The target was a DUF6957 domain-containing protein from Pseudomonas: MNLADYISVLSDGEKIDGCELTTPDAVALARLHFPSRAYCLVTDWAILDLAVTTSQRKAITDRELIPALVYASTVIQDSKGRFASGDWVKTTLGVSYIHDCLFLTKNTVYVLMGAGRRLRTDLDTALSLC

The starting design was an 88-residue minibinder: NNAAYFARFYGPPPAHRKKLIEILLDNQAAEQRDFYRDNYGGFERELHRENKAFRKEYEAASSPEEKARLKKRMARIINRILRKYASQ

Co-folded model of the target and the binder:
Amino acid sequence: MNLADYISVLSDGEKIDGCELTTPDAVALARLHFPSRAYCLVTDWAILDLAVTTSQRKAITDRELIPALVYASTVIQDSKGRFASGDWVKTTLGVSYIHDCLFLTKNTVYVLMGAGRRLRTDLDTALSLC
Amino acid sequence: NNAAYFARFYGPPPAHRKKLIEILLDNQAAEQRDFYRDNYGGFERELHRENKAFRKEYEAASSPEEKARLKKRMARIINRILRKYASQ
């Protein structure tokens, strides 16, 4: 991993819209779609599409995962208290991404609040983020 | 563990790169919670603070020249943090 690639994850990417609801309405949306799953509202987020080899992609898809995760510099609210407000989060690999704002992992639905970014990066860079 | 974070910044050997995907896949049952509880040392705290400040400044910048300046400044800040903690 090089420093330029790290800074690119913090700065570059295609701007995309996420959830424009208020916090209470965003929580209600998460509970409507995933009533038993933990939820985590995040802002200043980026979806990272991982550049992986063919065999790595197969390992991911065999587990019913996608080669993407979310990095967010700011947690708004975590239903299980795992992250304090204002902390950063880097998710595990996604299961799915629906309704332009719900990024589902095996344990959590992340509600992507406001505008964010989407970019392709390599595995080394993604694993280095804090 | 701070040593693992430092190794990630300097780039892994080929065997380490294969291990990175296995680490990511093995962690699918747990969110990132444990890094807050056990491993939020001075390095990670400083880097997170600077990442957040950079994000705010970068989003507020109105020109490509200012954005380029911010990227150069961030590179210097990250290098300083890496050097500060590399000898511990």

The site combined exposed hydrophobic residues of the target, including Leu3, Tyr6, Ile7, Leu10, Phe83 and Trp88, with charged ones such as Asp44, Arg63 and Asp124, and it took in the end of the target chain at Cys130. The binder approached with four helices, the third supplying the longest run of contacts. All structures and binding outcomes described here were computed, and none was measured in an experiment. Each variant was made from, and compared with, the best design so far, called the reference.

The first step changed Asn79 to Met in the binder's fourth helix, where the asparagine only grazed target Leu3. The mutation was predicted to be binding-neutral, and the starting design remained the reference. Methionine settled against Leu3, but this added contact apparently counted for little.

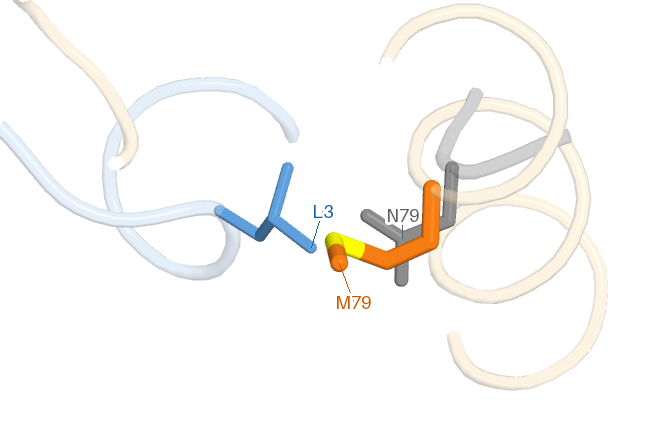
Asn79 to Met beside target Leu3, with the old side chain in gray, the new one in orange and the target residue in blue. Here and below, any dashes link polar atoms that lie close in one sampled model; the text counts only contacts that most of the models share.

Leu24 to Lys replaced a second-helix residue that lay against target Leu93. The variant was expected to bind about as well as the reference and was not kept. Lysine found no lasting partner, the binder shifted on the target, and binder Arg8 stopped packing against target Ser128. The leucine's hydrophobic contact seemed dispensable.

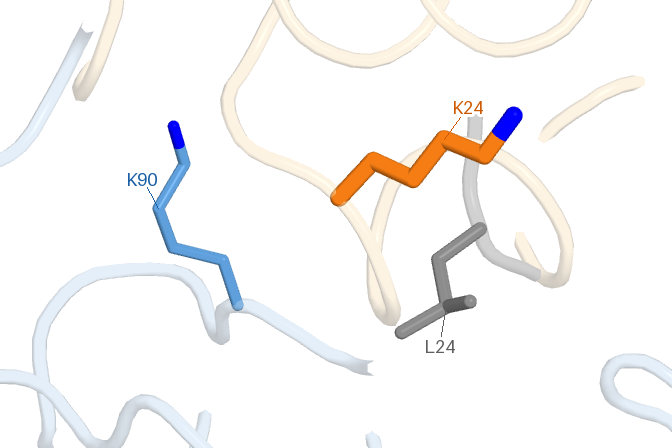
Leu24 to Lys near target Lys90, with the old binder superposed on the new pose.

Tyr5 to Met altered a first-helix residue that had no consistent contact with the target. The modelled interface was plausibly as stable as before, and the reference stood. Methionine was equally unengaged, although binder Leu25 picked up a contact with target Leu93.

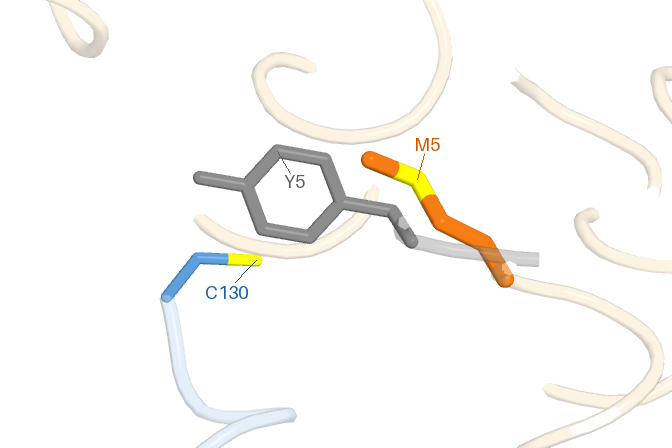
Tyr5 to Met, shown with target Cys130.

The next step changed Glu44 to Ser in the binder's third helix, where the glutamate rested against target Cys130. In the prediction this seemed to favor complex formation, and the variant became the reference. Serine formed a hydrogen bond to the Cys130 backbone. A small hydroxyl probably suited the end of the target chain, which can carry a negative charge, better than a carboxylate did. Changes elsewhere may also have mattered: binder Glu31 gained a salt bridge to target Arg82 and binder His48 a hydrogen bond to target Tyr71, while binder Arg17 lost its salt bridge to target Asp124.

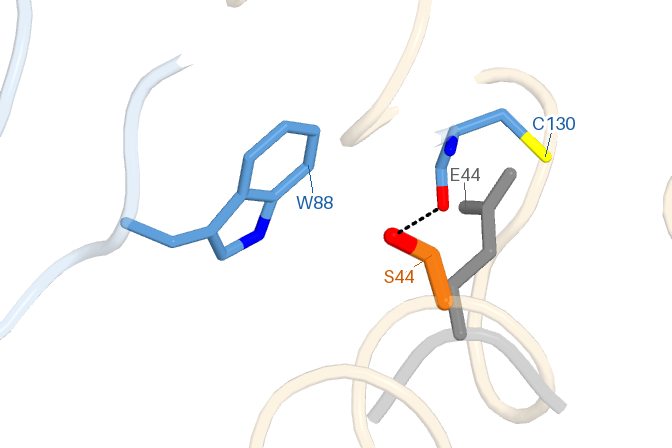
Glu44 to Ser beside target Trp88 and Cys130.

Phe9 to Asn removed a first-helix ring that by then only brushed target Ser128. The variant probably bound better, as modelled, and was adopted. The asparagine itself scarcely reached target Met1, so its own contacts did not explain the gain. Nearby, binder Phe6 met target Ser128, binder Tyr10 made a backbone hydrogen bond with Met1, and the bridge from binder Arg17 to target Asp124 returned, while binder Leu20 and Ile21 gave up some packing. Any benefit likely came from this wider resettling.

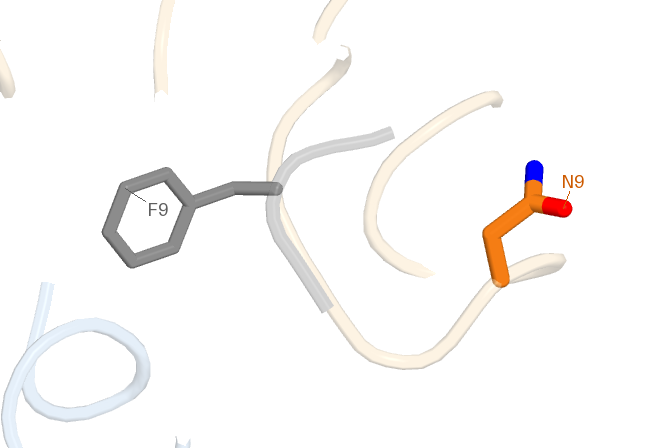
Phe9 to Asn, with the old binder superposed on the new pose.

Phe54 to Tyr added a hydroxyl to a third-helix ring lying on target Leu10 and Ser11. The change was computed to be neutral for binding, and phenylalanine stayed. Tyrosine preserved the packing and added a hydrogen bond to Ser11, which perhaps did no more than repay the bonds to water that the two hydroxyls surrendered.

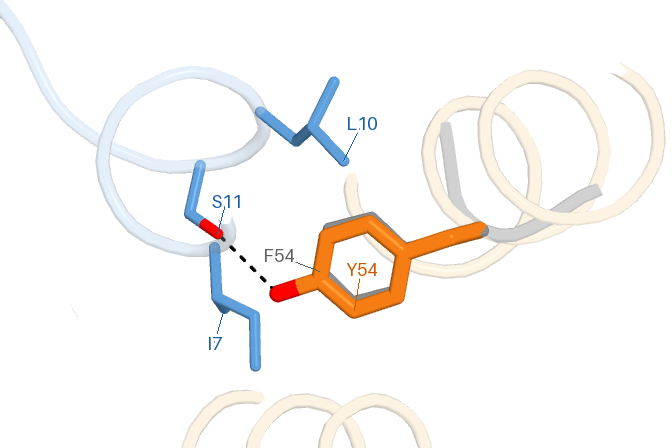
Phe54 to Tyr among target Ile7, Leu10 and Ser11.

Asn27 to Ile fell in the loop between the binder's second and third helices, where the asparagine's backbone was hydrogen-bonded to target Thr92. The variant was predicted to bind worse and was set aside. The bond disappeared, and isoleucine made only glancing contact with target Thr92 and Asn107. A β-branched side chain restricts its own backbone, and may have held this loop in a less suitable shape.

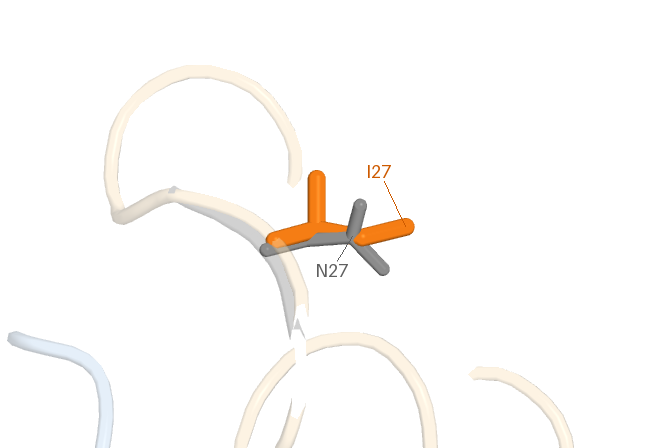
Asn27 to Ile in the binder's loop.

Tyr36 to Trp enlarged a third-helix residue that touched target Cys130 and hydrogen-bonded to target Lys90 and the backbone of target Leu127. The computed interface was plausibly no more or less stable, so tyrosine was retained. Tryptophan gave up these bonds and lay against target Ser128 and Cys130, and binder Ser44 lost its bond to Cys130. New packing by the indole and by binder Phe6, Ile21 and Leu47 may have offset the polar losses.

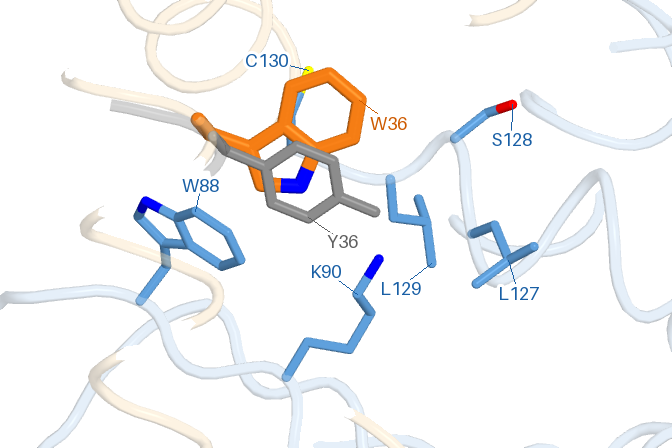
Tyr36 to Trp among target Trp88, Lys90 and Leu127 through Cys130.

One step combined Ser44 to Thr with His48 to Asn, a turn apart on the third helix. The serine had bonded to the backbone of target Cys130, and the histidine had leaned on target Trp88. Together the mutations seemed to disfavor complex formation in the model, and neither was carried forward. Threonine merely packed against Cys130, while Asn48 took over the backbone bond and contacted both target residues. The binder shifted, bringing its Leu20 onto the target but undoing contacts made by its Phe6 and Tyr10. That movement may have caused the loss, which could not be assigned to either mutation alone.

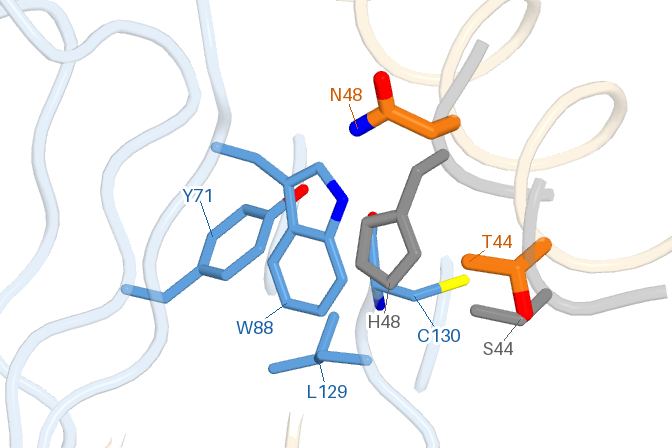
Ser44 to Thr and His48 to Asn near target Tyr71, Trp88, Leu129 and Cys130.

Another step paired Asn27 to Gly with Gln28 to Asp, replacing the loop residue whose backbone bonded to target Thr92 and its neighbor, which lay against target Asn107. By prediction the double variant probably bound better, and it became the reference. Gly27 only skimmed target Thr92 and Lys106, while Asp28 hydrogen-bonded to Asn107. Just upstream, binder Leu25 gained packing against target Ala59 and a bond from its backbone to Lys106, and binder Asp26 met target Arg63, though some contacts elsewhere lapsed. Glycine had forfeited the Thr92 bond just as isoleucine had, so that bond was evidently not essential. A more pliable loop may have let the second helix seat better, but neither mutation was tested alone.

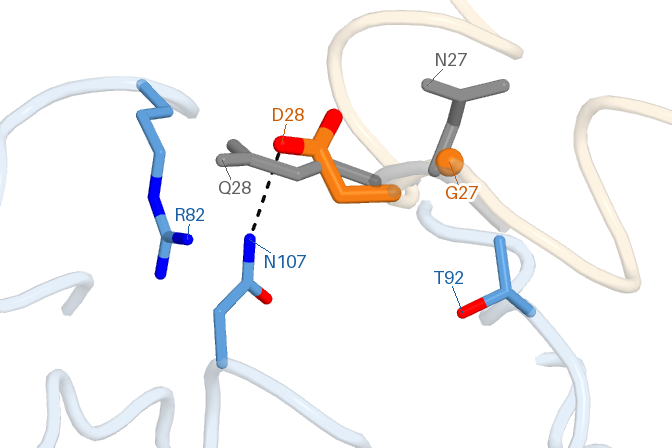
Asn27 to Gly and Gln28 to Asp near target Arg82, Thr92 and Asn107.

Asn9 to Phe restored the original ring at a position that now had no regular partner on the target. The reversal was binding-neutral in the prediction, and asparagine stayed. Phenylalanine also remained unengaged, while binder Leu82 regained a contact with target Met1. The earlier advantage of asparagine thus appeared to depend on the surrounding design.

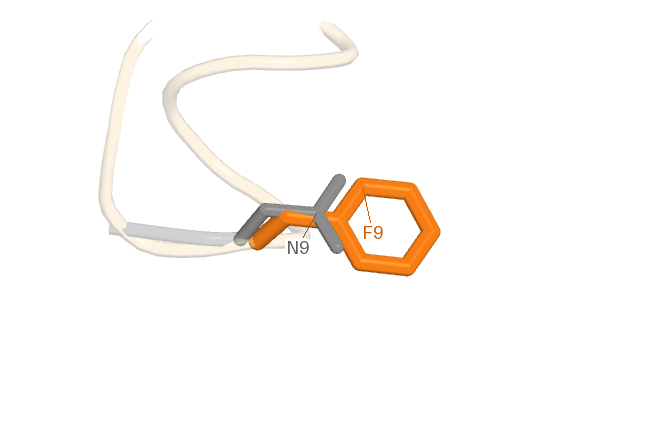
Asn9 to Phe in the binder's first helix.

Asp28 to Leu removed the loop carboxylate that hydrogen-bonded to target Asn107. The variant was modelled as binding about equally well, leaving the reference unchanged. Leucine packed against Asn107 instead, and binder Ala29 reached target Thr91. Tolerance of such different side chains suggested that the glycine-containing loop did not rely on the aspartate's bond.

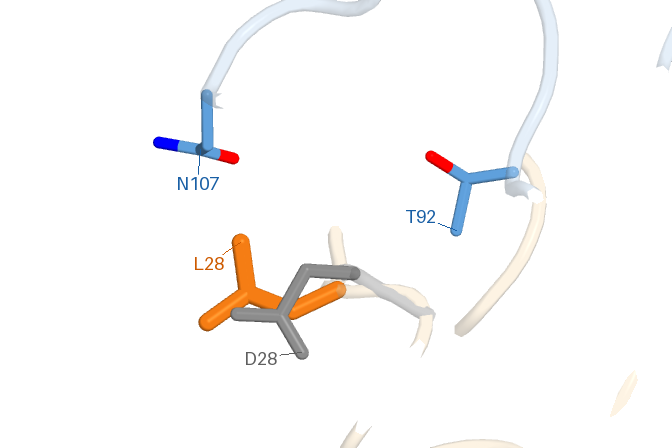
Asp28 to Leu beside target Thr92 and Asn107.

Leu47 to Glu changed a third-helix residue in light contact with target Tyr6 and Cys130. The predicted interface was plausibly far less stable, and the mutation was discarded. Glutamate kept no hold on the target, and hydrogen bonds vanished between binder Tyr10 and target Met1, binder Ser44 and target Cys130, and binder His48 and target Tyr71. The leucine probably supported its neighbors from a sheltered, nonpolar position, where a charge would be costly to bury and might repel the end of the target chain.

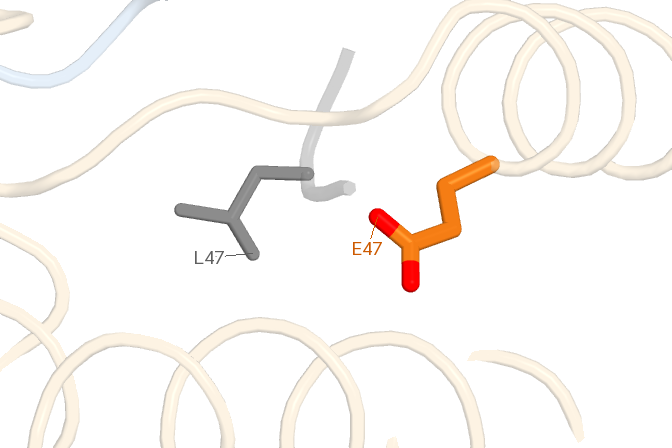
Leu47 to Glu, with the old binder superposed on the new pose.

Tyr10 to Ala shortened a binder loop residue that rested on target Met1 and shared a backbone hydrogen bond with it. In the model this seemed to leave complex formation unaffected, and tyrosine remained. Alanine preserved both the bond and the packing, so the contact apparently had little need of the ring.

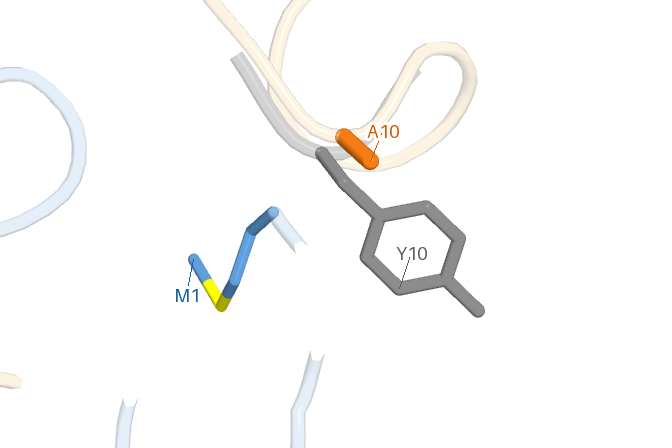
Tyr10 to Ala beside target Met1.

Tyr36 to Glu replaced a ring that lay against target Lys90 and Cys130 and hydrogen-bonded to Lys90 and the backbone of target Leu127. The variant probably bound about equally, as computed, and tyrosine again stayed. Glutamate made a salt bridge with Lys90 and still touched Cys130. Here, unlike at position 47, the acid had a countercharge, which likely compensated for the missing ring.

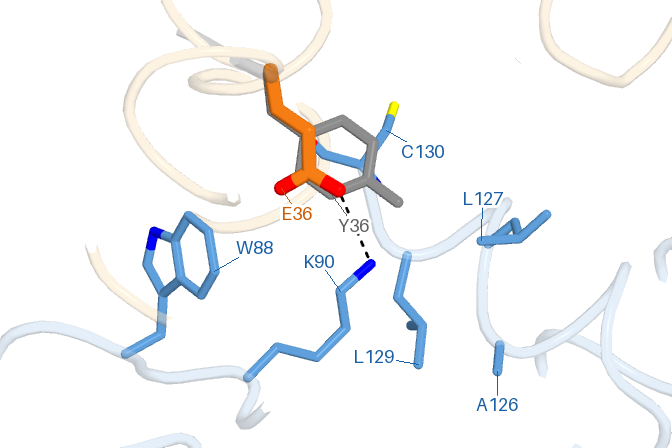
Tyr36 to Glu among target Trp88, Lys90, Leu127 and Cys130.

Asn51 to Asp came together with Arg55 to Trp in the third helix. The asparagine had packed against target Tyr6 and Leu10 and hydrogen-bonded to target Tyr6 and Tyr71, while the arginine had bonded to the Leu10 backbone and formed a salt bridge with target Asp44, close to the like charge of target Arg117. The pair was predicted to be binding-neutral and was not adopted. Aspartate kept all but the Tyr71 bond, and tryptophan spread across a target patch that included Leu10, Asp44, Trp45, Tyr71 and Arg117. Broader packing and relief of repulsion may have balanced the lost polar bonds, though the mutations' separate effects were unknown.

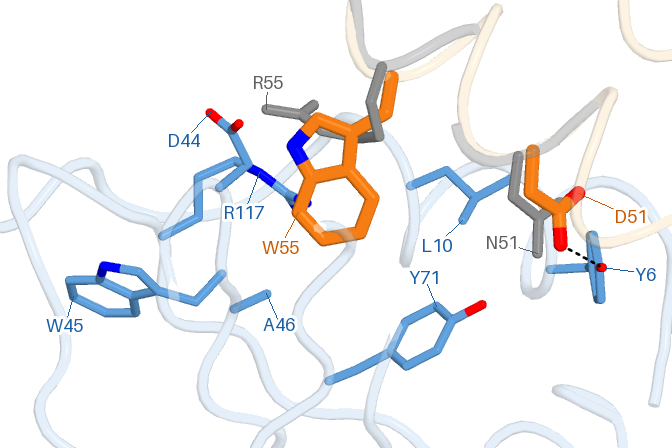
Asn51 to Asp and Arg55 to Trp among target Tyr6, Leu10, Asp44, Trp45, Tyr71 and Arg117.

Asn51 to Met removed the amide that bonded to target Tyr6 and Tyr71. The variant was expected to bind about as well, and the reference stood. Methionine lay against both tyrosines and target Leu10, so nonpolar packing seemingly stood in for the hydrogen bonds.

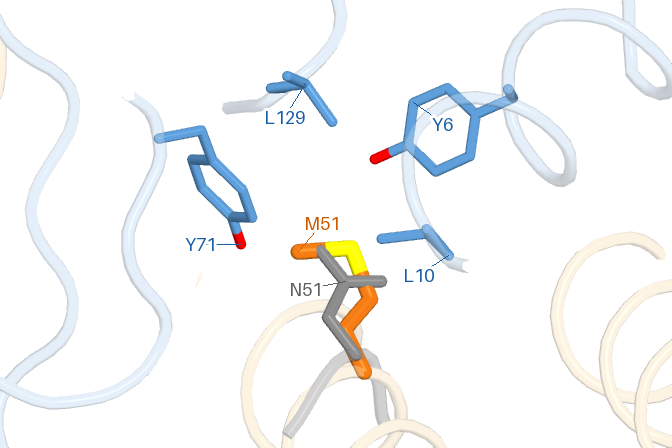
Asn51 to Met among target Tyr6, Leu10, Tyr71 and Leu129.

Asn79 to Gly removed the fourth-helix side chain that grazed target Leu3. The modelled interface was plausibly as stable as before, and asparagine was retained. Glycine made similarly faint contact, which, with the methionine result, suggested a permissive position at the rim of the site.

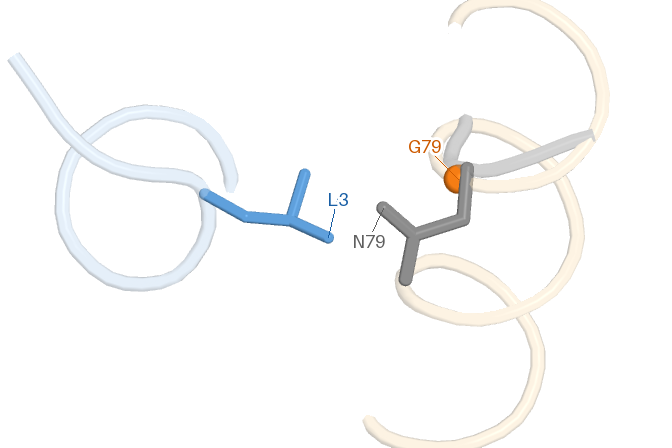
Asn79 to Gly beside target Leu3.

The best design overall carried Phe9 to Asn, Asn27 to Gly, Gln28 to Asp and Glu44 to Ser, and was predicted to bind far better than the start, with a confidently modelled interface. Its sequence was: NNAAYFARNYGPPPAHRKKLIEILLDGDAAEQRDFYRDNYGGFSRELHRENKAFRKEYEAASSPEEKARLKKRMARIINRILRKYASQ

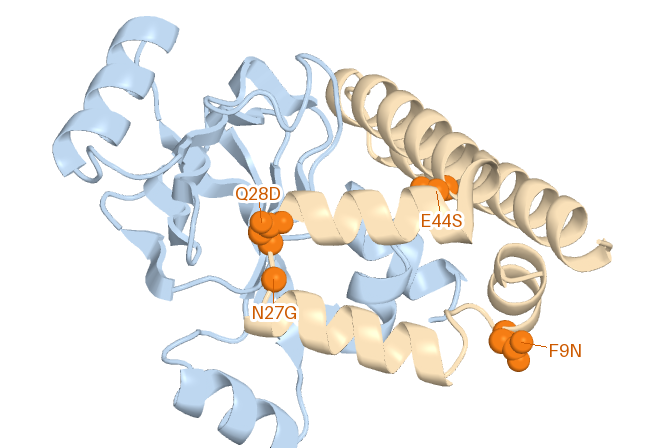
The final complex, with the target in pale blue, the binder in pale orange and the side chains that differ from the start as orange spheres.

The predictions favored a binder whose third helix fitted closely around the end of the target chain. On the binder, that meant a small hydrogen-bond donor at 44, a nonpolar leucine at 47, and His48 against target Tyr71, Trp88 and Cys130. Binder Asn51, Phe54 and Arg55, with Met74 and Ile78, covered the target's helix from Leu3 to Ser11, while binder Arg17 paired with target Asp124 and binder Asp26 with target Arg63 and Lys106. The favored loop had glycine at 27, beside either aspartate or leucine at 28. Binder positions 36 and 51 accepted different chemistry when new contacts replaced the old, positions 5, 10, 24 and 79 tolerated the substitutions tried, and asparagine at 9 helped in only one setting. The predictions disfavored isoleucine at 27, the combination of threonine at 44 with asparagine at 48, and above all an acid in place of Leu47.